Target: reactive intermediate/imine deaminase from Actinomycetes.

Target sequence: MSDVVRTQFADGRTRPYSASAAAGGTIFLCGQVPTRADGTTPADIAGQVRQAFDNLEAVLAEAGSTLSHLLKLTVYLADLDEFDAYNAAYLARLEGHPLPPRTTVQVAGFRGDKRIEIDAVAASTT

Starting minibinder sequence: SREARIAELERLISDQEANLPTTSKRYPRRIRRLEAEVEEAARVSPALLRRAERRLRRTQEEFPEYLEKKREILERLHRELAAAR

Predicted complex (target, then binder):
């Protein structure tokens, strides 16, 4: 029987959720948004994709995983008219990694400048 | 280096200024949609009306909060840029 192992955010801020939770070699991550540590957000969807994946990679590393060990991605977009630009940036960012199963849907909106959020499930590397 | 720091700050400022018109269009559009939802809920029940009104109020509060946060970020970045130059 596997215990649940949780990680918190590296910036030390308290949040009403964990950065990740894992059991039985499967890791569930909180949604990753394209906000930089200083509160800024990239201007275009390609930059936001890159930043959201950079944030995802950091949380994965803390949880003992990598972008090559993604089991599932669920991607939320503010506007499906940006799908092609998002998809091109996604493929570029994951170059050299196996492509995981992916669902992409449009949502009613995000707070502020965000146009993407990434929800991920990953396998532990151990 | 000083030049690398200046270039980074100029890029961050440019990003924030580019985001502003896009996001500023989304909030009024969402508010108009929520106002229509309040009108419809008023014809259905008090419980649906209260829920619709809460969603509208939350969004109406978020927009000025977004604008204030954007102003604060830009002021900080401009101060840092001036100090770096």
């Amino acid at each position: 029987m596997s215990d649940v192992v949780r990680t918190q955010f590296a910036d030390g801020r308290t949040r009403p959720y964990s950065a990740s939770a894992a059991a039985g070699g499967t890791i569930f991550l909180c949604g990753q948004v394209p906000t930089r540590a200083d509160g800024t957000t990239p201007a275009d969807i390609a930059g936001q994709v890159r930043q959201a994946f950079d944030n995802l990679e950091a949380v994965l590393a803390e949880a003992g995983s990598t972008l090559s060990h993604l089991l599932k991605l669920t991607v939320y977009l503010a506007d499906l008219d940006e799908f092609d630009a998002y998809n091109a940036a996604y493929l570029a960012r994951l170059e050299g990694h196996p492509l995981p199963p992916r669902t992409t849907v449009q949502v009613a909106g995000f707070r502020g400048d965000k146009r993407i959020e990434i929800d991920a499930v990953a396998a532990s590397t151990t | 280096s000083r030049e690398a720091r200046i270039a980074e700050l100029e890029r961050l400022i440019s990003d924030q200024e580019a985001n502003l018109p896009t996001t500023s269009k989304r909030y009024p559009r969402r508010i108009r949609r929520l106002e229509a939802e309040v009108e419809e809920a008023a014809r259905v029940s008090p419980a649906l009306l209260r829920r619709a009104e809460r969603r509208l109020r939350r969004t109406q509060e978020e927009f000025p909060e977004y604008l204030e946060k954007k102003r604060e970020i830009l002021e900080r970045l401009h101060r840092e840029l001036a100090a770096a130059r």

All structures and binding outcomes below are computational predictions, and none was measured experimentally.

## Candidate 1

With p.Asp15Tyr, the modelled interface deteriorated sharply. Binder Asp15, in helix 1, had formed a salt bridge with target Arg36 and rested against Pro42 and Ala43. The mutant could not be placed reliably, plausibly because neutral tyrosine cannot supply that charge pairing.

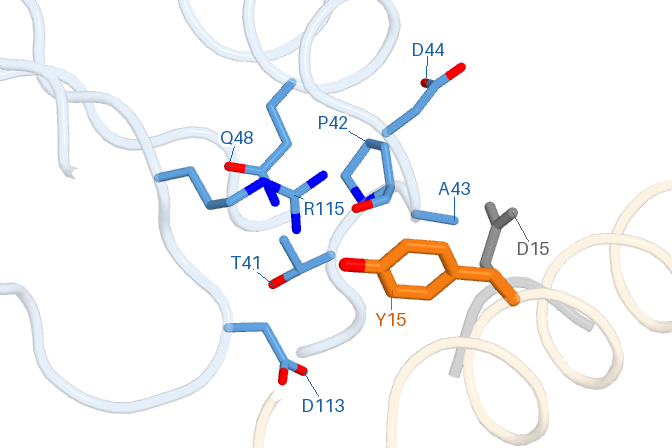
The p.Asp15Tyr variant overlaid on the earlier pose near target Pro42 and Ala43, with the old side chain gray, the new one orange and target residues blue. The close-ups each come from a single predicted structure, whose polar contacts are dashed; the text follows the consensus of the predictions, so the two can differ.

## Candidate 2

Combining p.Glu40Arg, p.Ala47Glu and p.Ile73Leu made the modelled interface much worse. Binder Glu40 (helix 1) and Ala47 (helix 2) had no consistent target contact, while Ile73 (helix 2) only grazed target Gly39 and Thr40. These sparse contacts did not explain why no dependable pose emerged.

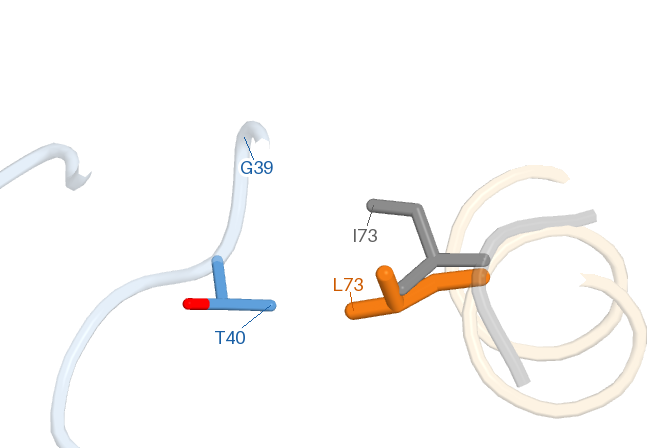
The p.Ile73Leu mutation beside target Gly39 and Thr40.

## Candidate 3

The modelled interface improved with p.Gln16Glu, and this candidate became the running best. Like the glutamine, binder Glu16 in helix 1 lay against target Thr40 and hydrogen-bonded to the Thr41 backbone. Its new negative charge sat near target Asp113, normally an unfavorable arrangement, so the contacts left the gain unexplained.

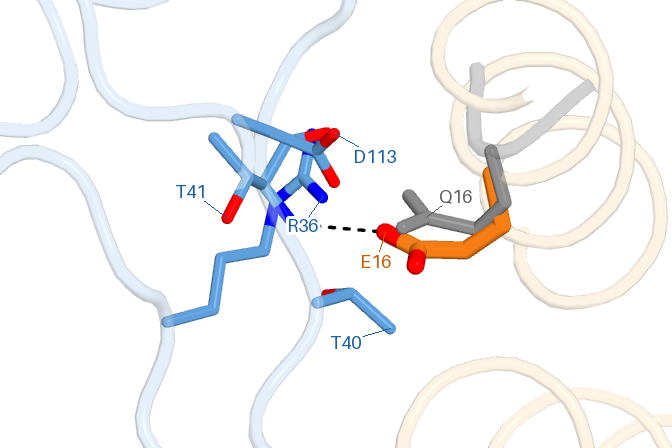
The p.Gln16Glu mutation with target Arg36, Thr40, Thr41 and Asp113.

## Candidate 4

After p.Arg11Glu, the modelled interface deteriorated. Binder Arg11 in helix 1 had been close to the similarly charged target Arg36, but glutamate found no stable partner. Meanwhile, binder Arg26 lost its hydrogen bond to the target Gly112 backbone and settled against positively charged Arg115, which may have outweighed any relief from repulsion.

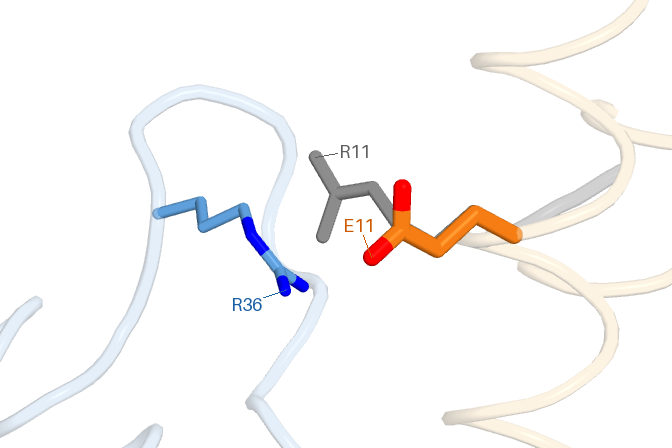
The p.Arg11Glu mutation near target Arg36.

## Candidate 5

The mutation p.Ile73Tyr caused a large deterioration in the modelled interface. Binder Ile73 had only brushed target Gly39 and Thr40, yet the mutant had no trustworthy placement. An aromatic ring may fit poorly beside this loop, although the light original contact offered little evidence.

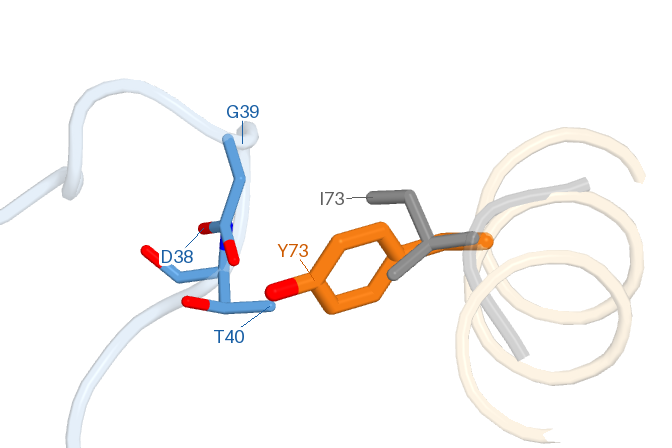
The p.Ile73Tyr variant overlaid on the earlier pose beside target Asp38, Gly39 and Thr40.

## Candidate 6

Together, p.Asp15Asn, p.Glu62Asp and p.Arg76Leu severely degraded the modelled interface. Binder Asp15 and Glu62 had formed salt bridges with target Arg36 and Arg111, respectively, and binder Arg76 had hydrogen-bonded to the target Asp38 backbone. The mutations neutralized the first side chain, shortened the second and made the third nonpolar. The pose became uncertain, and their contributions could not be separated.

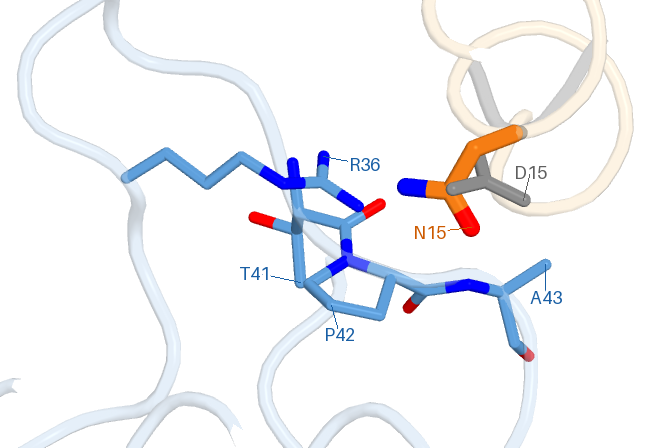
The p.Asp15Asn mutation overlaid on the earlier pose with target Arg36, Thr41, Pro42 and Ala43.

## Candidate 7

Introducing p.Pro64Ala left the modelled interface essentially unchanged, and the running best was retained. Neither proline nor alanine at this helix 2 position engaged the target consistently. Alanine generally suits a helix better, but that brought no evident benefit here.

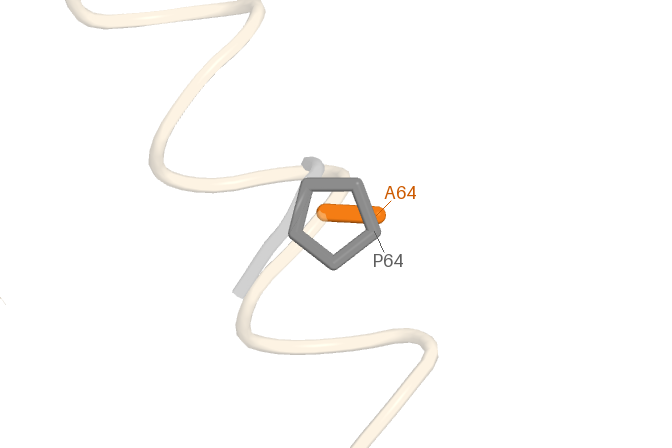
The p.Pro64Ala mutation, with no target residue close enough to draw.

## Candidate 8

On its own, p.Asp15Asn made the modelled interface deteriorate markedly. Binder Asn15 still packed against target Pro42 and Ala43 and hydrogen-bonded to the Thr41 and Ala43 backbones, but the Arg36 salt bridge was gone. Since asparagine is nearly the size of aspartate, this result and that of tyrosine both pointed to a need for negative charge.

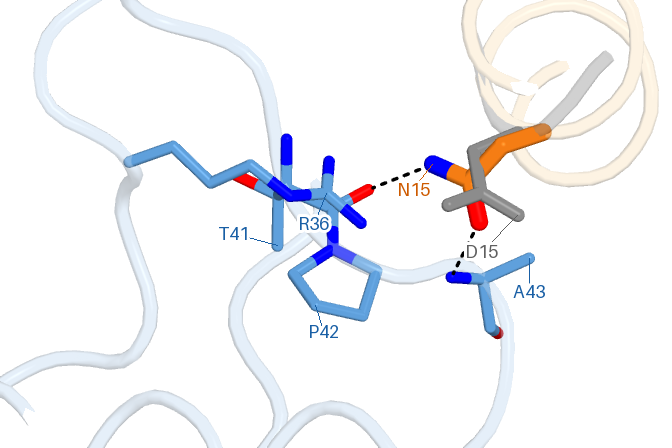
The p.Asp15Asn mutation with target Arg36, Thr41, Pro42 and Ala43.

## Candidate 9

The modelled interface worsened greatly with p.Asn19Glu. Binder Asn19, in helix 1, had hydrogen-bonded to the target Thr41 backbone and lain against Asp113. Glutamate is longer, lacks the amide's hydrogen-bond donor and would bring negative charge near Asp113, any of which might explain the absence of a reliable pose.

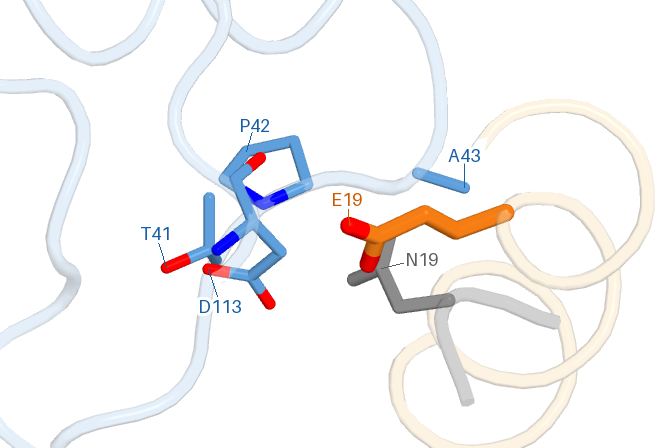
The p.Asn19Glu mutation with target Thr41, Pro42, Ala43 and Asp113.

## Candidate 10

When p.Asp15Tyr, p.Ala18Arg and p.Thr23Asn were combined in helix 1, the modelled interface deteriorated substantially. Binder Asp15 had paired with target Arg36, Ala18 had skimmed target Ala43, and Thr23 had contacted target Gly112 and hydrogen-bonded to Asp113. No credible pose remained. Tyr15 alone had been similarly damaging, so the other mutations could not be judged.

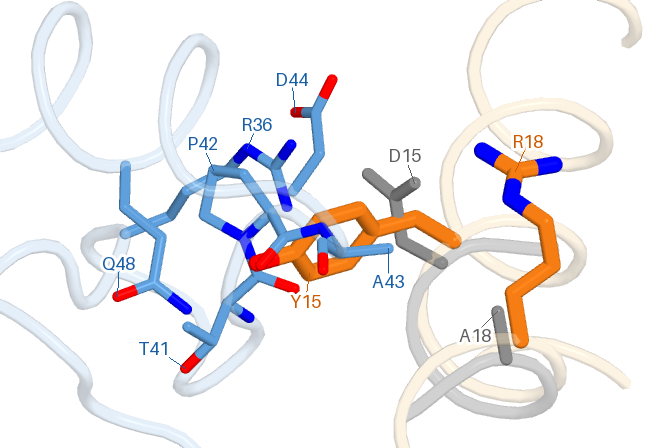
The p.Asp15Tyr and p.Ala18Arg mutations overlaid on the earlier pose near target Arg36, Pro42 and Ala43.

## Candidate 11

For p.Tyr66Lys, the modelled interface was far worse. Binder Tyr66, in helix 2, had covered target Gly112 and Asp113 and hydrogen-bonded to the latter. Although lysine could in principle pair with aspartate, the mutant's placement was unresolved, suggesting that charge could not substitute for the ring and its hydroxyl.

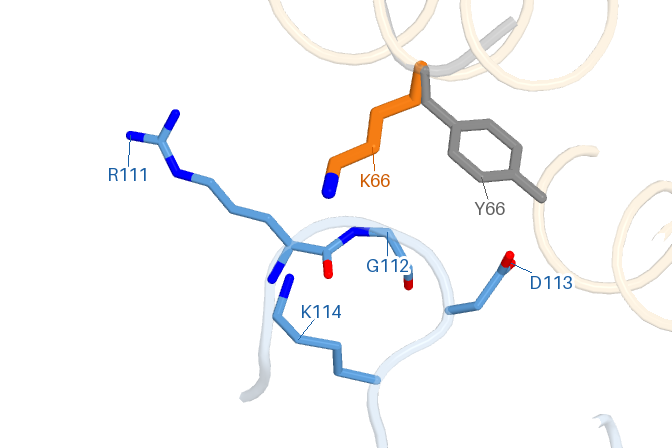
The p.Tyr66Lys variant overlaid on the earlier pose with target Arg111, Gly112, Asp113 and Lys114.

## Candidate 12

The p.Asn19Pro mutation led to a steep deterioration of the modelled interface, with no convincing pose. Like glutamate, proline at binder position 19 lacks the amide that had hydrogen-bonded to the target Thr41 backbone, a possible shared cause. It may also have distorted helix 1.

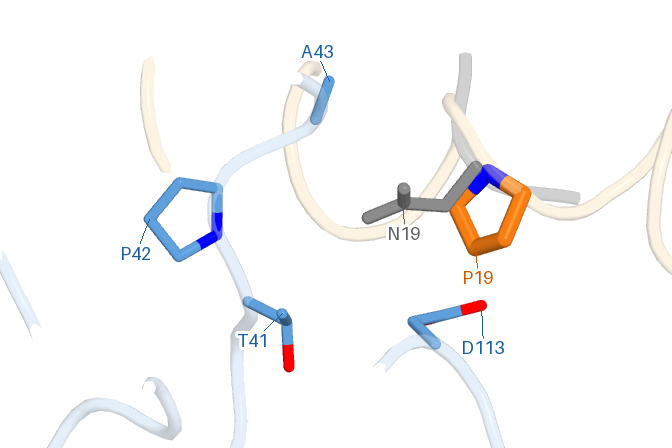
The p.Asn19Pro variant overlaid on the earlier pose with target Thr41, Pro42, Ala43 and Asp113.

## Candidate 13

With p.Arg11Glu, p.Glu62Leu and p.Tyr66Ser, the modelled interface deteriorated heavily. Binder Arg11 had sat near target Arg36, Glu62 had paired with target Arg111, and Tyr66 had lain across target Gly112 and Asp113. Removing both an acid and a ring from helix 2 may have cost the binder its defined pose, but neither mutation was isolated, and Glu11 was already unfavorable.

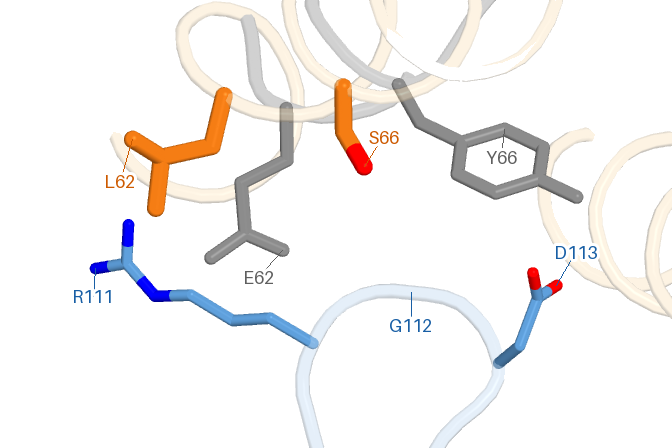
The p.Tyr66Ser and p.Glu62Leu mutations overlaid on the earlier pose with target Arg111, Gly112 and Asp113.

## Candidate 14

A large deterioration of the modelled interface followed p.Arg76His. Binder Arg76 had reached from helix 2 to hydrogen-bond with the target Asp38 backbone. Histidine, shorter and mostly uncharged, probably could not do the same, and the complex was not predicted with confidence.

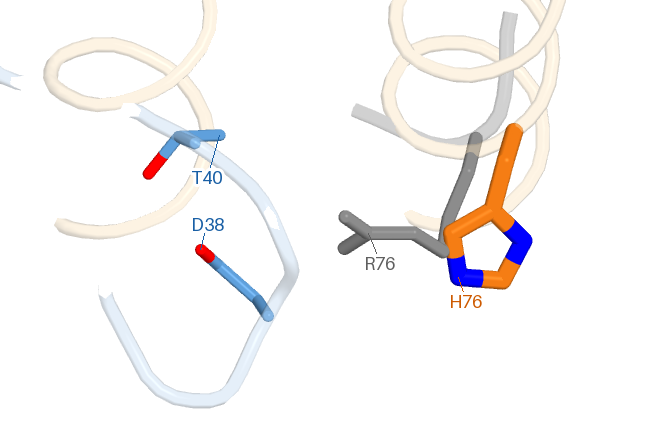
The p.Arg76His mutation near target Asp38 and Thr40.

## Candidate 15

With p.Leu12Tyr, the modelled interface improved, giving a new running best. Binder Leu12 in helix 1 had packed against target Arg36, whereas tyrosine extended to Asp38 and Thr40 as well. Binder Asp15 also gained a hydrogen bond to the target Ala43 backbone, and binder Arg76 gained packing and a salt bridge with target Asp38. The broader ring apparently seated this loop more snugly.

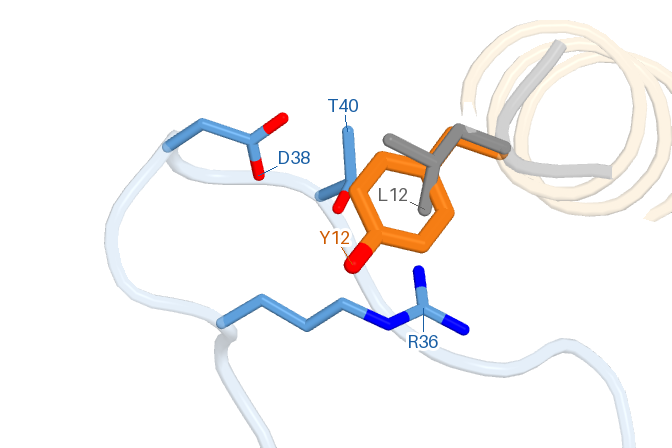
The p.Leu12Tyr mutation with target Arg36, Asp38 and Thr40.

## Candidate 16

Adding p.Tyr12Phe, p.Pro28Arg and p.Pro64Ala improved the modelled interface, and all were carried into the running best. Binder Phe12 kept the packing against target Arg36, Asp38 and Thr40, so those contacts did not require the hydroxyl. Binder positions 28 (helix 1) and 64 stayed out of regular contact, and binder Arg30 lost a hydrogen bond to the target Phe110 backbone. The contacts did not account for the gain, and no single mutation could be credited, although Ala64 alone had earlier been neutral.

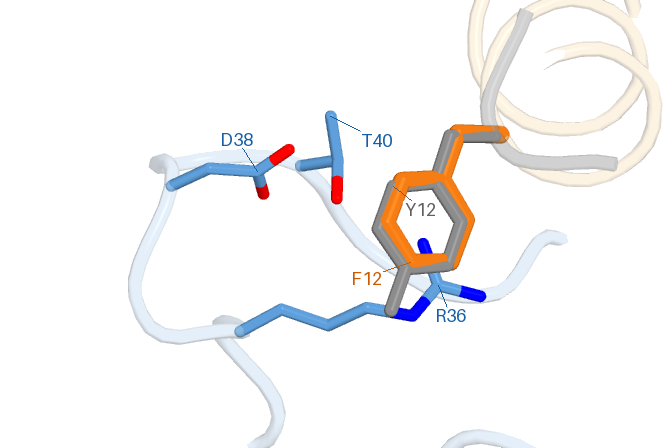
The p.Tyr12Phe mutation with target Arg36, Asp38 and Thr40.

## Candidate 17

The modelled interface deteriorated drastically with p.Glu62Phe, p.Ile73Pro and p.Arg76Thr. Binder Phe62 still leaned on target Arg111, but Pro73 no longer touched target Gly39 or Thr40, and Thr76 lost all of arginine's interactions with target Asp38. Elsewhere, binder Arg26 met target Arg115, while binder Glu16, Thr23 and Leu77 lost contacts with target Thr41, Gly112 and Thr40, respectively. Losing Arg76 and placing proline within helix 2 were both plausible causes.

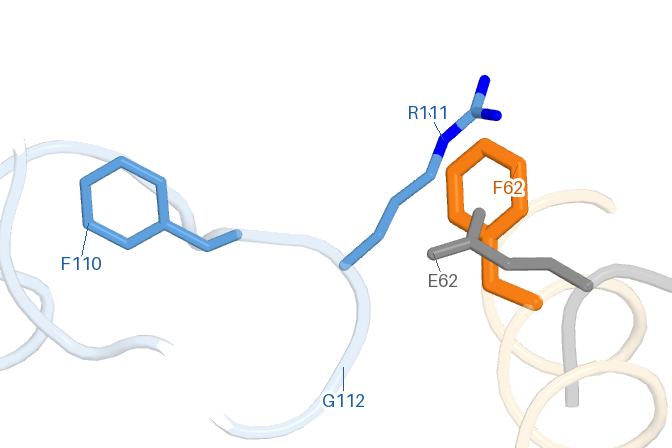
The p.Glu62Phe mutation with target Phe110, Arg111 and Gly112.

## Candidate 18

Following p.Tyr27Arg, the modelled interface deteriorated. Binder Arg27 in helix 1 preserved tyrosine's hydrogen bond to the target Gly112 backbone and added one to the Phe110 backbone. However, binder Thr23 and Glu62 lost their packing against target Gly112 and Arg111, and binder Arg26 approached the similarly charged target Arg115. These shifts seemed to outweigh the added bond.

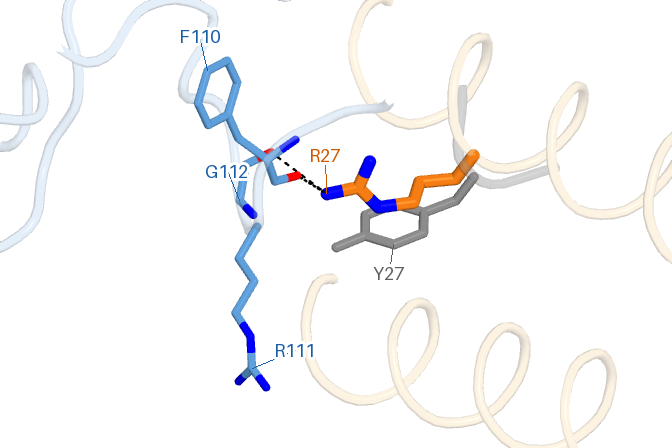
The p.Tyr27Arg mutation with target Phe110, Arg111 and Gly112.

## Final design and target preferences

Candidate 16 was the best overall, carrying p.Leu12Phe, p.Gln16Glu, p.Pro28Arg and p.Pro64Ala relative to the start. Its interface was confidently predicted and greatly improved over the starting model.

Final sequence: SREARIAELERFISDEEANLPTTSKRYRRRIRRLEAEVEEAARVSPALLRRAERRLRRTQEEFAEYLEKKREILERLHRELAAAR

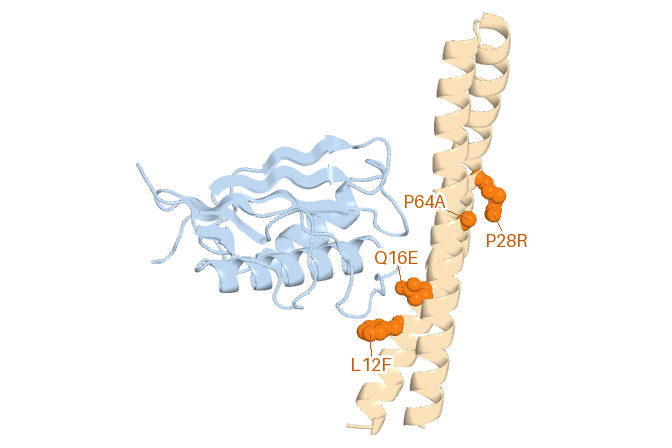
The final complex, with the target pale blue, the binder pale orange and side chains differing from the start as orange spheres.

The modelled site comprised two target loops, spanning Arg36 to Ala43 and Phe110 to Arg115. At the first, the predictions favored an aromatic ring at binder position 12, aspartate at 15 to pair with target Arg36, glutamate over glutamine at 16, and asparagine at 19 to reach the target Thr41 backbone. They also favored a long, positive arginine at binder position 76 facing target Asp38.

At the second loop, they favored keeping tyrosine at binder positions 27 and 66, against target Gly112 and Asp113. Binder Thr23, Arg26, Glu62 and Lys70 also contacted this loop, but none was mutated alone, so their requirements remained uncertain.

The predictions argued against neutralizing binder Asp15, replacing the Asn19 amide, shortening Arg76 or putting tyrosine at the lightly contacting position 73. They also disfavored charge changes that merely looked complementary, such as binder Glu11 or Lys66, and preferred broader packing that preserved the existing salt bridge to target Arg36 and the hydrogen bonds to the loop backbones.